# Side-chain requirements of a nanobody directed at a BrnT family toxin

A tryptophan set in a β-strand was the most distinctive residue of the site examined on the target, a BrnT family toxin from Pseudomonadota. It shared that surface with methionines, glutamates and tyrosines, a mixture of nonpolar and polar chemistry. All structures and effects on binding described here were predicted by computation, and none was measured.

Target sequence: MNTWDEHKRVLNIQNHQIDFADCETVFDLPMISKEDTRHAYGECRMQSLCLWRGQVVFVVWVERPTGAHLISVRKAEKHEQRYYYANVTY

Starting nanobody (VHH) sequence: EVQLLESGGGLVQPGGSLRLSCAASGFTFSSYIMSWVRQAPGKGPEWVSGIFSLTGIKYYARSVKGRFTISRDNSKNTLYLQMNSLRAEDTAVYYCARNRKGLYFPGLLSLLDYRGQGTLVTVSS

Co-folded model of the target and the binder:
């Protein structure tokens, strides 16, 4: 089950026109994920290219035992979409 | 020393089921994405399924989706593959594999840094 900070949800709607509450299925299809190991926050952030509702989205999130904690979701740029389709086949 | 030991393979008729297990040791199992890979006789290795470390998010190759279920028990350091509705083309040696840290592409075998010795599954009348 996905979780988020409500403040981040509001900002994501304002900045990217995507509501985290609509993203229940965002991780259902195969994705490309990268760990950001540079941070000293005590949590490792994941950056993923996901196929969701027929479009590629870029998701920043944290893996937790209780579920994926969403930080941001935005539409992928053209080069990110091409990278996804060139590397993920299902 | 990283060790992965698969078990549960055997001979089964088409339409049958098997459950594979993989006992992991020598590393923090709960911090790694894990996969099943199979290799049929005379063919190259094929990624079958993967599962995230904490969330349990799961992915399947198209050839097995709907028939196979990957799972893990982090308290027992064990990875599982439930295989249902088995077909002759599922005949292969099945390997438990660990995804290296930093990057995850479902189906990209070069990102798997350790695998076990494998367990043979034969689907035959």
């Amino acid at each position: 089950m996905n979780t988020w900070d409500e403040h981040k949800r509001v900002l994501n709607i304002q900045n990217h026109q995507i509501d985290f509450a609509d993203c229940e299925t965002v991780f259902d299809l195969p994705m490309i994920s990268k760990e950001d190991t540079r941070h000293a926050y005590g949590e490792c952030r994941m950056q993923s290219l996901c196929l969701w509702r027929g479009q590629v989205v870029f998701v920043v999130w944290v893996e937790r035992p209780t579920g994926a904690h969403l930080i941001s979701v935005r539409k992928a740029e053209k080069h990110e979409q091409r990278y996804y389709y060139a590397n993920v086949t299902y | 020393e990283v060790q992965l030991l698969e078990s549960g393979g055997g001979l089964v008729q088409p339409g049958g089921s098997l459950r594979l297990s993989c006992a992991a040791s020598g590393f923090t199992f709960s911090s790694y994405i894990m996969s099943w890979v199979r290799q049929a006789p005379g063919k190259g290795p094929e990624w079958v399924s993967g599962i995230f470390s904490l969330t349990g998010i799961k992915y399947y190759a198209r050839s097995v989706k709907g028939r196979f279920t990957i799972s893990r028990d982090n308290s027992k350091n064990t990875l599982y593959l439930q295989m249902n509705s088995l077909r002759a083309e599922d005949t292969a040696v099945y390997y438990c594999a660990r995804n290296r840290k930093g990057l995850y592409f479902p189906g990209l075998l070069s990102l798997l840094d350790y695998r076990g010795q494998g367990t043979l599954v034969t689907v035959s009348s």

Residues were numbered sequentially along each chain, without an antibody numbering scheme. Each variant carried one mutation and was compared with the working design, the best sequence up to that point, which was initially the starting nanobody.

## Isoleucine 57 to methionine

Mutating isoleucine 57 to methionine, in the binder's second complementarity-determining region (CDR2), was predicted to diminish binding. A β-branched side chain gave way to a longer, more flexible one. Neither the starting design nor the variant could be placed reliably on the target, so no contact could be held responsible.

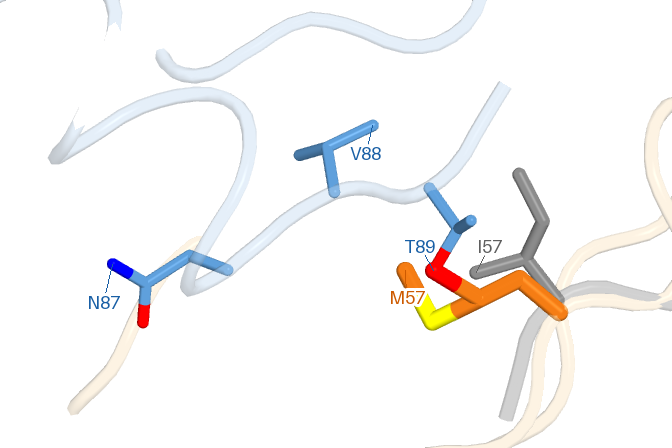
Isoleucine 57 to methionine, with the old binder overlaid on the new pose, the old side chain in gray, the new in orange, and target Asn87, Val88 and Thr89 in blue. Only one of the repeated predictions is pictured each time, with dashes for its possible hydrogen bonds; some don't hold up in repeat predictions, and the text doesn't count them.

## Glycine 102 to tyrosine

The variant carrying glycine 102 to tyrosine, in CDR3, was predicted to bind more weakly. Tyrosine added a large ring and narrowed the backbone conformations open to the loop. With the binding geometry uncertain before and after, either remained a possible cause.

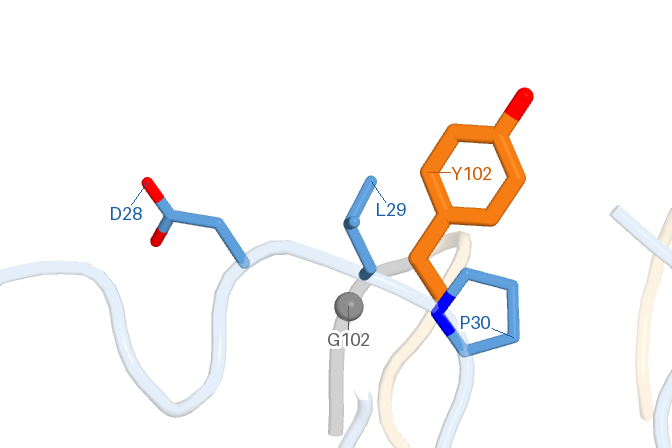
Glycine 102 to tyrosine in overlay, with target Asp28, Leu29 and Pro30.

## Glycine 107 to alanine

Weaker binding was also predicted for glycine 107 to alanine, further along CDR3. Even a methyl group can disfavor a turn that glycine adopts easily, but neither model was dependable enough to show whether that happened here.

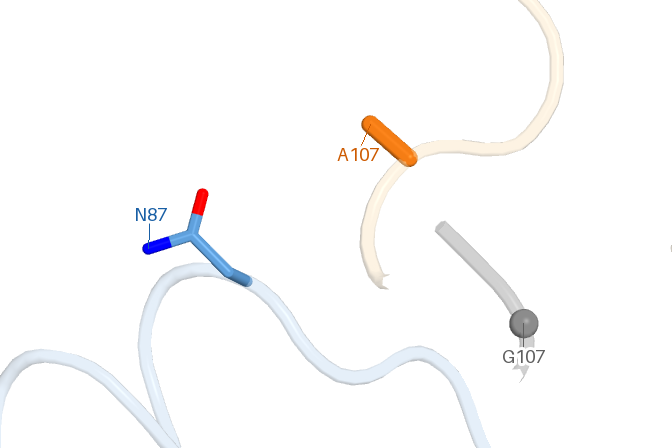
Glycine 107 to alanine in overlay, with target Asn87.

## Glycine 102 to asparagine

Changing glycine 102 to asparagine was predicted to diminish binding, again without a well-defined complex. Since a modest polar side chain and a large aromatic one had both fared worse, this CDR3 position may have depended on the small size or flexibility of glycine.

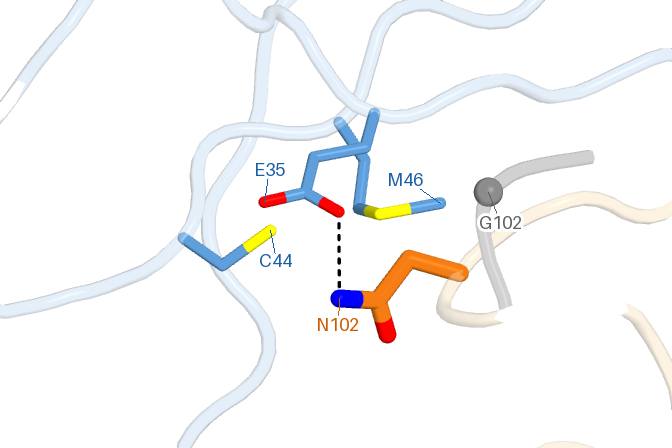
Glycine 102 to asparagine, shown with target Glu35, Cys44 and Met46.

## Threonine 55 to aspartate

With threonine 55 mutated to aspartate in CDR2, the nanobody was predicted to bind more weakly. The mutation replaced a neutral, hydroxyl-bearing side chain with a negative one. Repulsion from the site's acidic residues was conceivable, although the binder's placement was too uncertain to identify a partner.

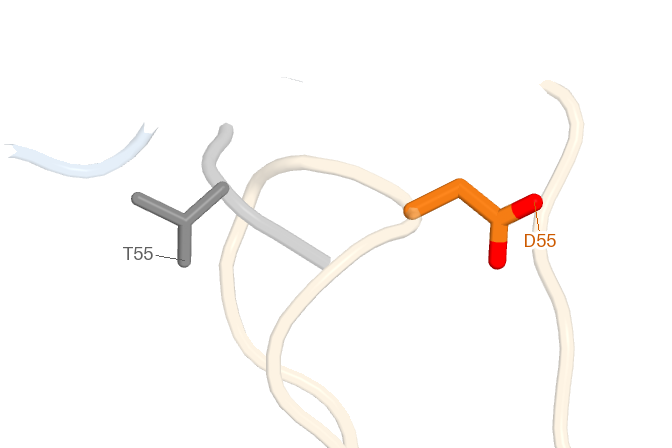
Threonine 55 to aspartate in overlay, with no target residue near enough to draw.

## Lysine 101 to proline

Lysine 101 to proline, in CDR3, was predicted to diminish binding. Proline removed a positive charge and a backbone hydrogen-bond donor while stiffening the loop. No trustworthy contacts were available to separate these effects.

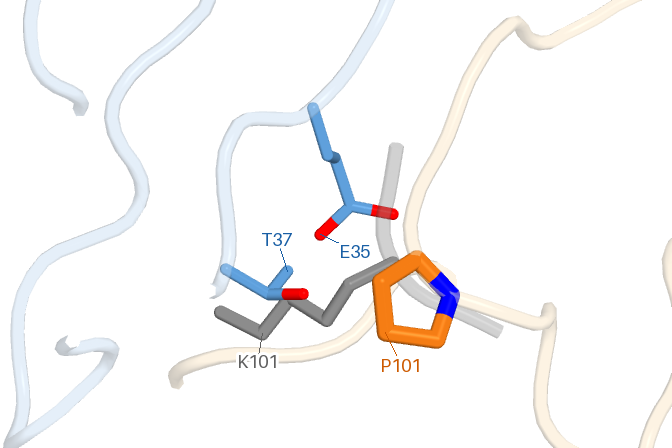
Lysine 101 to proline in overlay, with target Glu35 and Thr37.

## Lysine 101 to valine

The lysine 101 to valine variant was likewise predicted to bind more weakly, and its orientation remained unresolved. Valine kept the backbone donor that proline lacked, so the shared cost may have been the loss of lysine's charge, reach or flexibility.

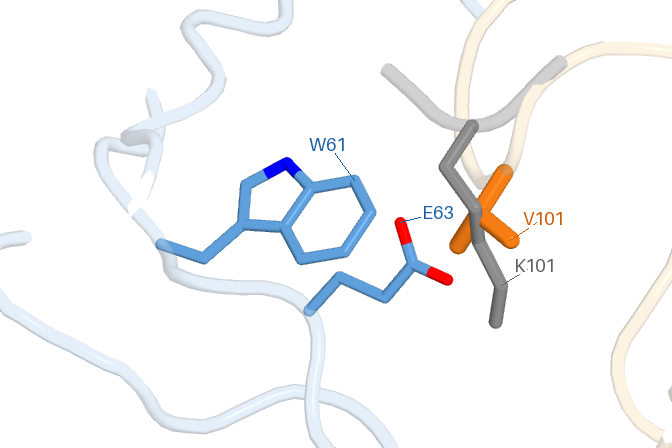
Lysine 101 to valine in overlay, with target Trp61 and Glu63.

## Tyrosine 104 to leucine

Diminished binding was predicted when tyrosine 104 was mutated to leucine in CDR3. Leucine preserved hydrophobic character but gave up the aromatic ring and hydroxyl. The models were too uncertain to explain the result through contacts.

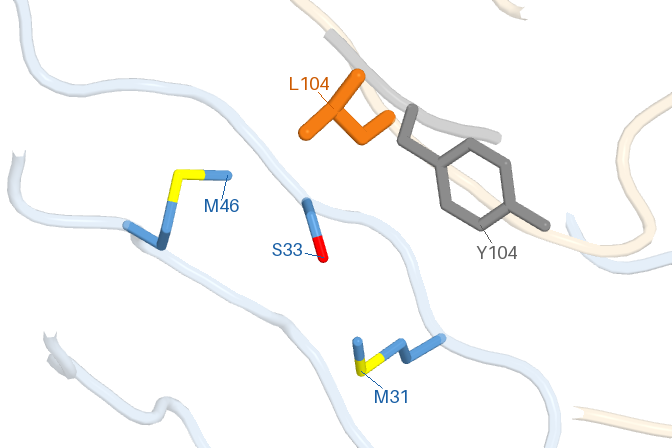
Tyrosine 104 to leucine, shown with target Met31, Ser33 and Met46.

## Phenylalanine 52 to proline

Mutating phenylalanine 52 to proline, in CDR2, was predicted to diminish binding. Loss of aromatic surface and distortion of the backbone were both plausible reasons, though neither complex was defined well enough to tell. The starting sequence remained the working design.

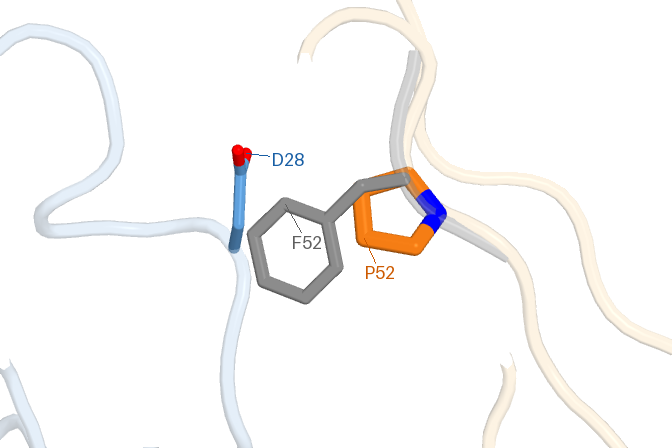
Phenylalanine 52 to proline in overlay, with target Asp28.

## Leucine 108 to asparagine

Leucine 108 to asparagine, in CDR3, was predicted to boost binding greatly, and this variant became the working design. The nanobody now took up a defined position on the target, yet Asn108 itself made no persistent contact with it. The contacts at this position therefore did not explain the gain. An indirect effect seemed likely, perhaps because a small polar residue favored a loop conformation that presented its neighbors better.

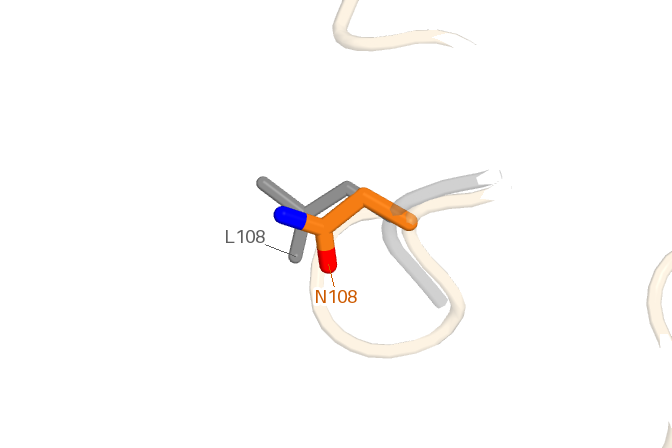
Leucine 108 to asparagine, with no target residue within drawing range.

## Leucine 54 to histidine

The variant with leucine 54 mutated to histidine, in CDR2, was predicted to bind far more weakly. Leu54 had rested against target Glu63, Arg64 and Pro65, while its backbone hydrogen-bonded to Glu63. His54 kept the interactions with Glu63 but lost those with Arg64 and Pro65, and the binder's framework residue Trp47 lost its contact with target Tyr90. The flat, polar imidazole apparently matched this surface less well than an aliphatic side chain did.

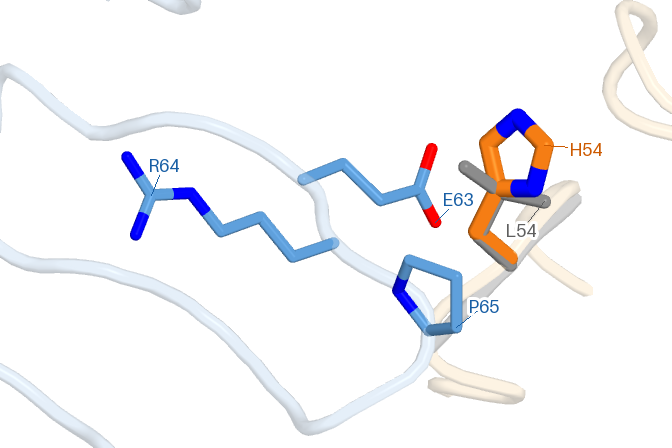
Leucine 54 to histidine, shown with target Glu63, Arg64 and Pro65.

## Phenylalanine 52 to tryptophan

Tighter binding was predicted for phenylalanine 52 to tryptophan. Phe52 had lain against target Met31, Trp61 and Glu63, and the larger indole retained these partners while reaching Ser33 and Met46. Elsewhere, the binder's framework residue Arg62 came into contact with target Tyr90. Methionine and tryptophan side chains pack well against aromatic rings, so fuller coverage of this patch probably accounted for the improvement. Trp52 joined Asn108 in the working design.

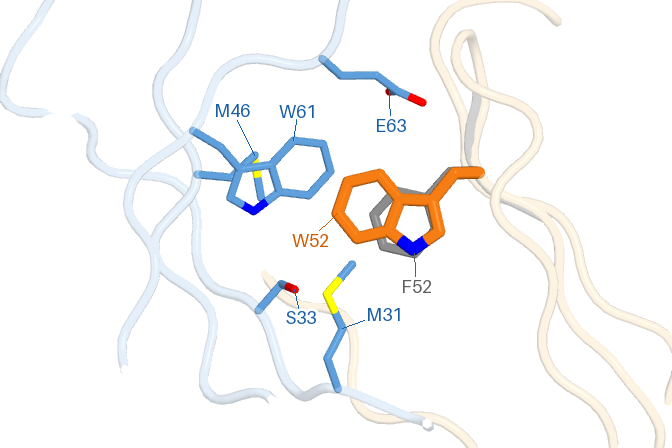
Phenylalanine 52 to tryptophan, shown with target Met31, Ser33, Met46, Trp61 and Glu63.

## Leucine 54 to tyrosine

Leucine 54 to tyrosine was predicted to diminish binding sharply. Tyr54 preserved leucine's backbone hydrogen bond to target Glu63 and its packing with Glu63, Arg64 and Pro65, so the local contacts did not account for the loss. Nearby, however, binder Ile57 no longer lay against target Trp61. Taken with the histidine variant, this suggested that a rigid ring at position 54 could be accommodated only at a cost to other parts of the interface.

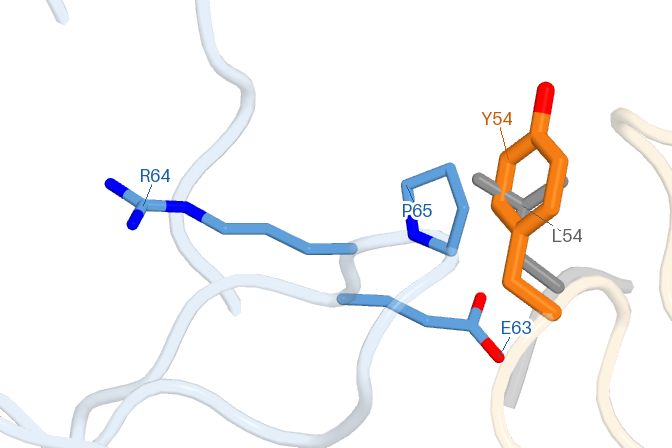
Leucine 54 to tyrosine, shown with target Glu63, Arg64 and Pro65.

## Tyrosine 104 to arginine

With tyrosine 104 mutated to arginine, the nanobody was predicted to bind much more weakly. Tyr104 had formed a main-chain hydrogen bond with the backbone of target Ser33, whereas the variant could no longer be positioned reliably. Arginine could in principle have made the same bond. Because leucine had also been unfavorable here, albeit in the starting design, the tyrosine side chain may have helped to hold CDR3 in shape.

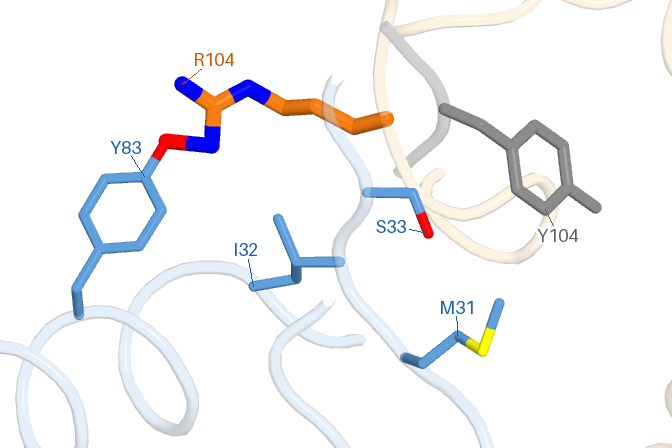
Tyrosine 104 to arginine, shown with target Met31, Ile32, Ser33 and Tyr83.

## Glycine 107 to asparagine

Glycine 107 to asparagine was predicted to leave binding essentially unchanged. Gly107 had only grazed target Thr89, whereas Asn107 hydrogen-bonded to both its backbone and its side chain. The new bonds may merely have repaid the cost of taking polar groups out of water and restricting the loop. The working design kept glycine.

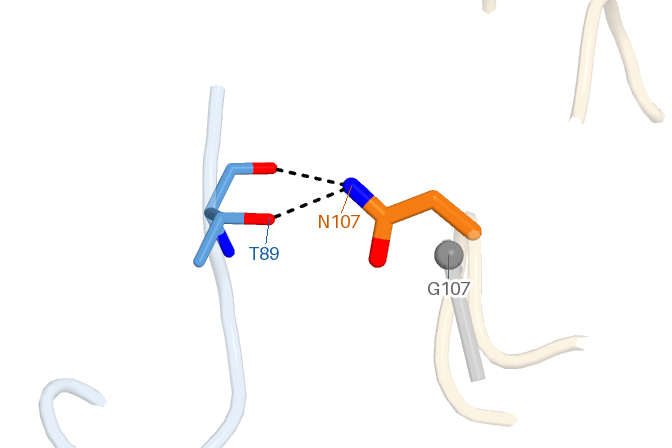
Glycine 107 to asparagine, shown with target Thr89.

## Tryptophan 52 to tyrosine

Weaker binding was predicted for tryptophan 52 to tyrosine. Tyr52 still met target Met31, Trp61 and Glu63, but it exchanged packing against Ser33 for a hydrogen bond and no longer reached Met46. Both phenylalanine and tyrosine thus fell short of tryptophan, which implied that broad ring surface was worth more here than an added polar interaction.

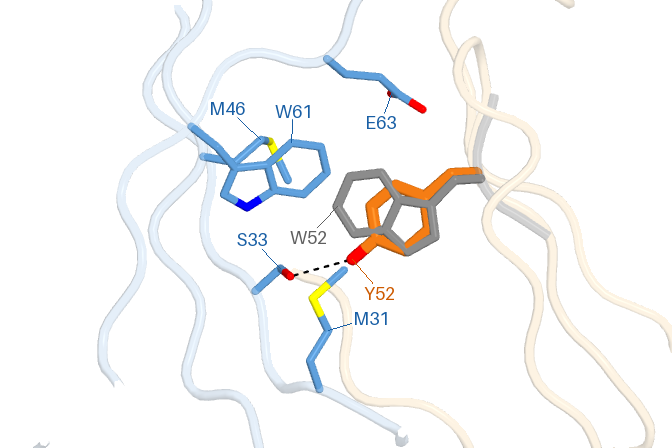
Tryptophan 52 to tyrosine, shown with target Met31, Ser33, Met46, Trp61 and Glu63.

## Phenylalanine 105 to isoleucine

The phenylalanine 105 to isoleucine variant, altered in CDR3, was predicted to bind more tightly and became the working design. Phe105 had contacted target Ile32, in a strand, and the helical residues Tyr83 and Asn87. Ile105 retained Ile32 and Asn87 but gave up Tyr83, and a hydrogen bond from binder Ser53 to target Glu63 was also lost. These losses offered no direct explanation for the gain. The compact, branched side chain may have fitted between strand and helix with less strain.

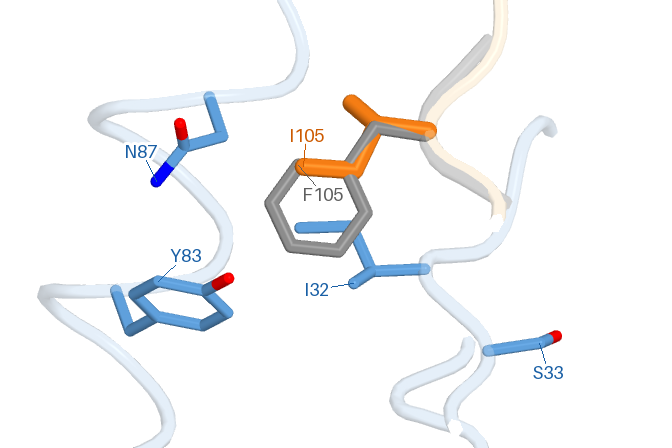
Phenylalanine 105 to isoleucine, shown with target Ile32, Ser33, Tyr83 and Asn87.

## Leucine 103 to glycine

Mutating leucine 103 to glycine, in CDR3, was predicted to diminish binding. Leu103 had made only glancing contact with target Ile32, Ser33, Lys34 and Tyr83, and glycine brushed just Ser33 and Lys34. Binder Ile105 also lost its packing against target Asn87. Leucine may therefore have mattered chiefly by steadying the loop and positioning nearby residues.

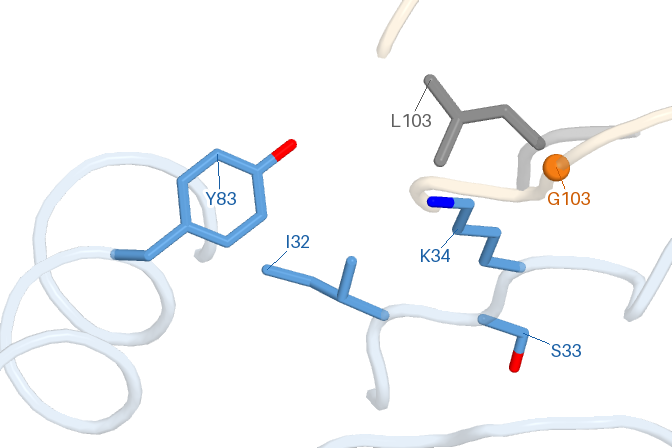
Leucine 103 to glycine, shown with target Ile32, Ser33, Lys34 and Tyr83.

## Threonine 55 to serine

No appreciable change in binding was predicted for threonine 55 to serine. Both residues hydrogen-bonded to target Glu63 through backbone and side chain, and both sat against Glu63 and Gly67. Threonine's methyl group thus appeared dispensable when the hydroxyl was preserved. The working design retained Thr55.

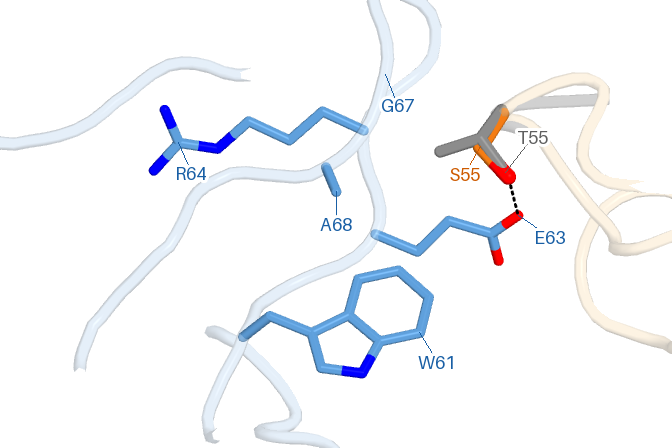
Threonine 55 to serine, shown with target Trp61, Glu63, Arg64, Gly67 and Ala68.

## The final design and the preferences of the target

The best design overall combined leucine 108 to asparagine, phenylalanine 52 to tryptophan and phenylalanine 105 to isoleucine. It was predicted to bind far more tightly than the starting nanobody, and its interface was modelled with confidence.

Final sequence: EVQLLESGGGLVQPGGSLRLSCAASGFTFSSYIMSWVRQAPGKGPEWVSGIWSLTGIKYYARSVKGRFTISRDNSKNTLYLQMNSLRAEDTAVYYCARNRKGLYIPGNLSLLDYRGQGTLVTVSS

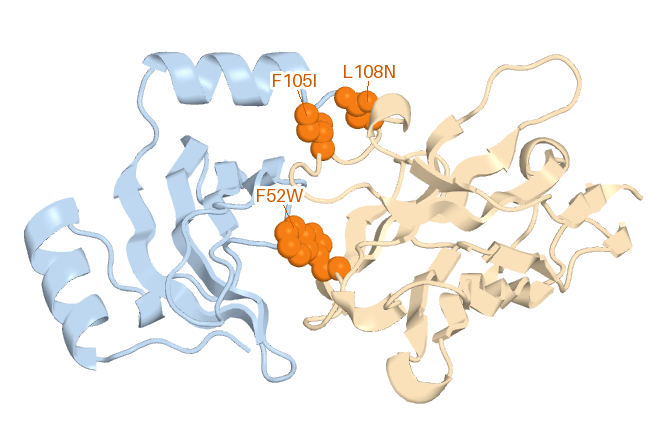
The whole final complex, with the target in pale blue, the binder in pale orange and the side chains that differ from the start as orange spheres.

In CDR2, the predictions favored a broad aromatic side chain at position 52, with tryptophan best covering the target patch around Met31, Met46 and Trp61. Binder Ile57 and Tyr59 extended this packing across target Phe27, Leu29, Pro30 and Met31. Target Glu63 served as the polar anchor, accepting hydrogen bonds from the backbone of binder residues 53 to 55 and from the hydroxyl at position 55, where threonine and serine did about equally well. Position 54 was best served by the aliphatic leucine. The framework contributed through Trp47 and Arg62, both of which met target Tyr90.

In CDR3, the modelled interface relied on main-chain pairing of binder Gly102 with target Glu35 and of binder Tyr104 with target Ser33. The predictions favored keeping both binder residues and the intervening Leu103, together with a compact hydrophobic isoleucine at 105 against target Ile32 and Asn87. They strongly favored asparagine over leucine at 108, although it had no lasting contact with the target.

The computed outcomes argued most strongly against histidine or tyrosine at binder position 54 and arginine at 104. On the less certain evidence of poorly defined complexes, they also disfavored proline at 52, aspartate at 55, methionine at 57, proline or valine at 101, and alanine at 107. New side-chain hydrogen bonds at 52 and 107 brought no predicted benefit, which suggested that this target rewarded well-fitted nonpolar surface and a suitably shaped CDR3 more than additional polar contacts.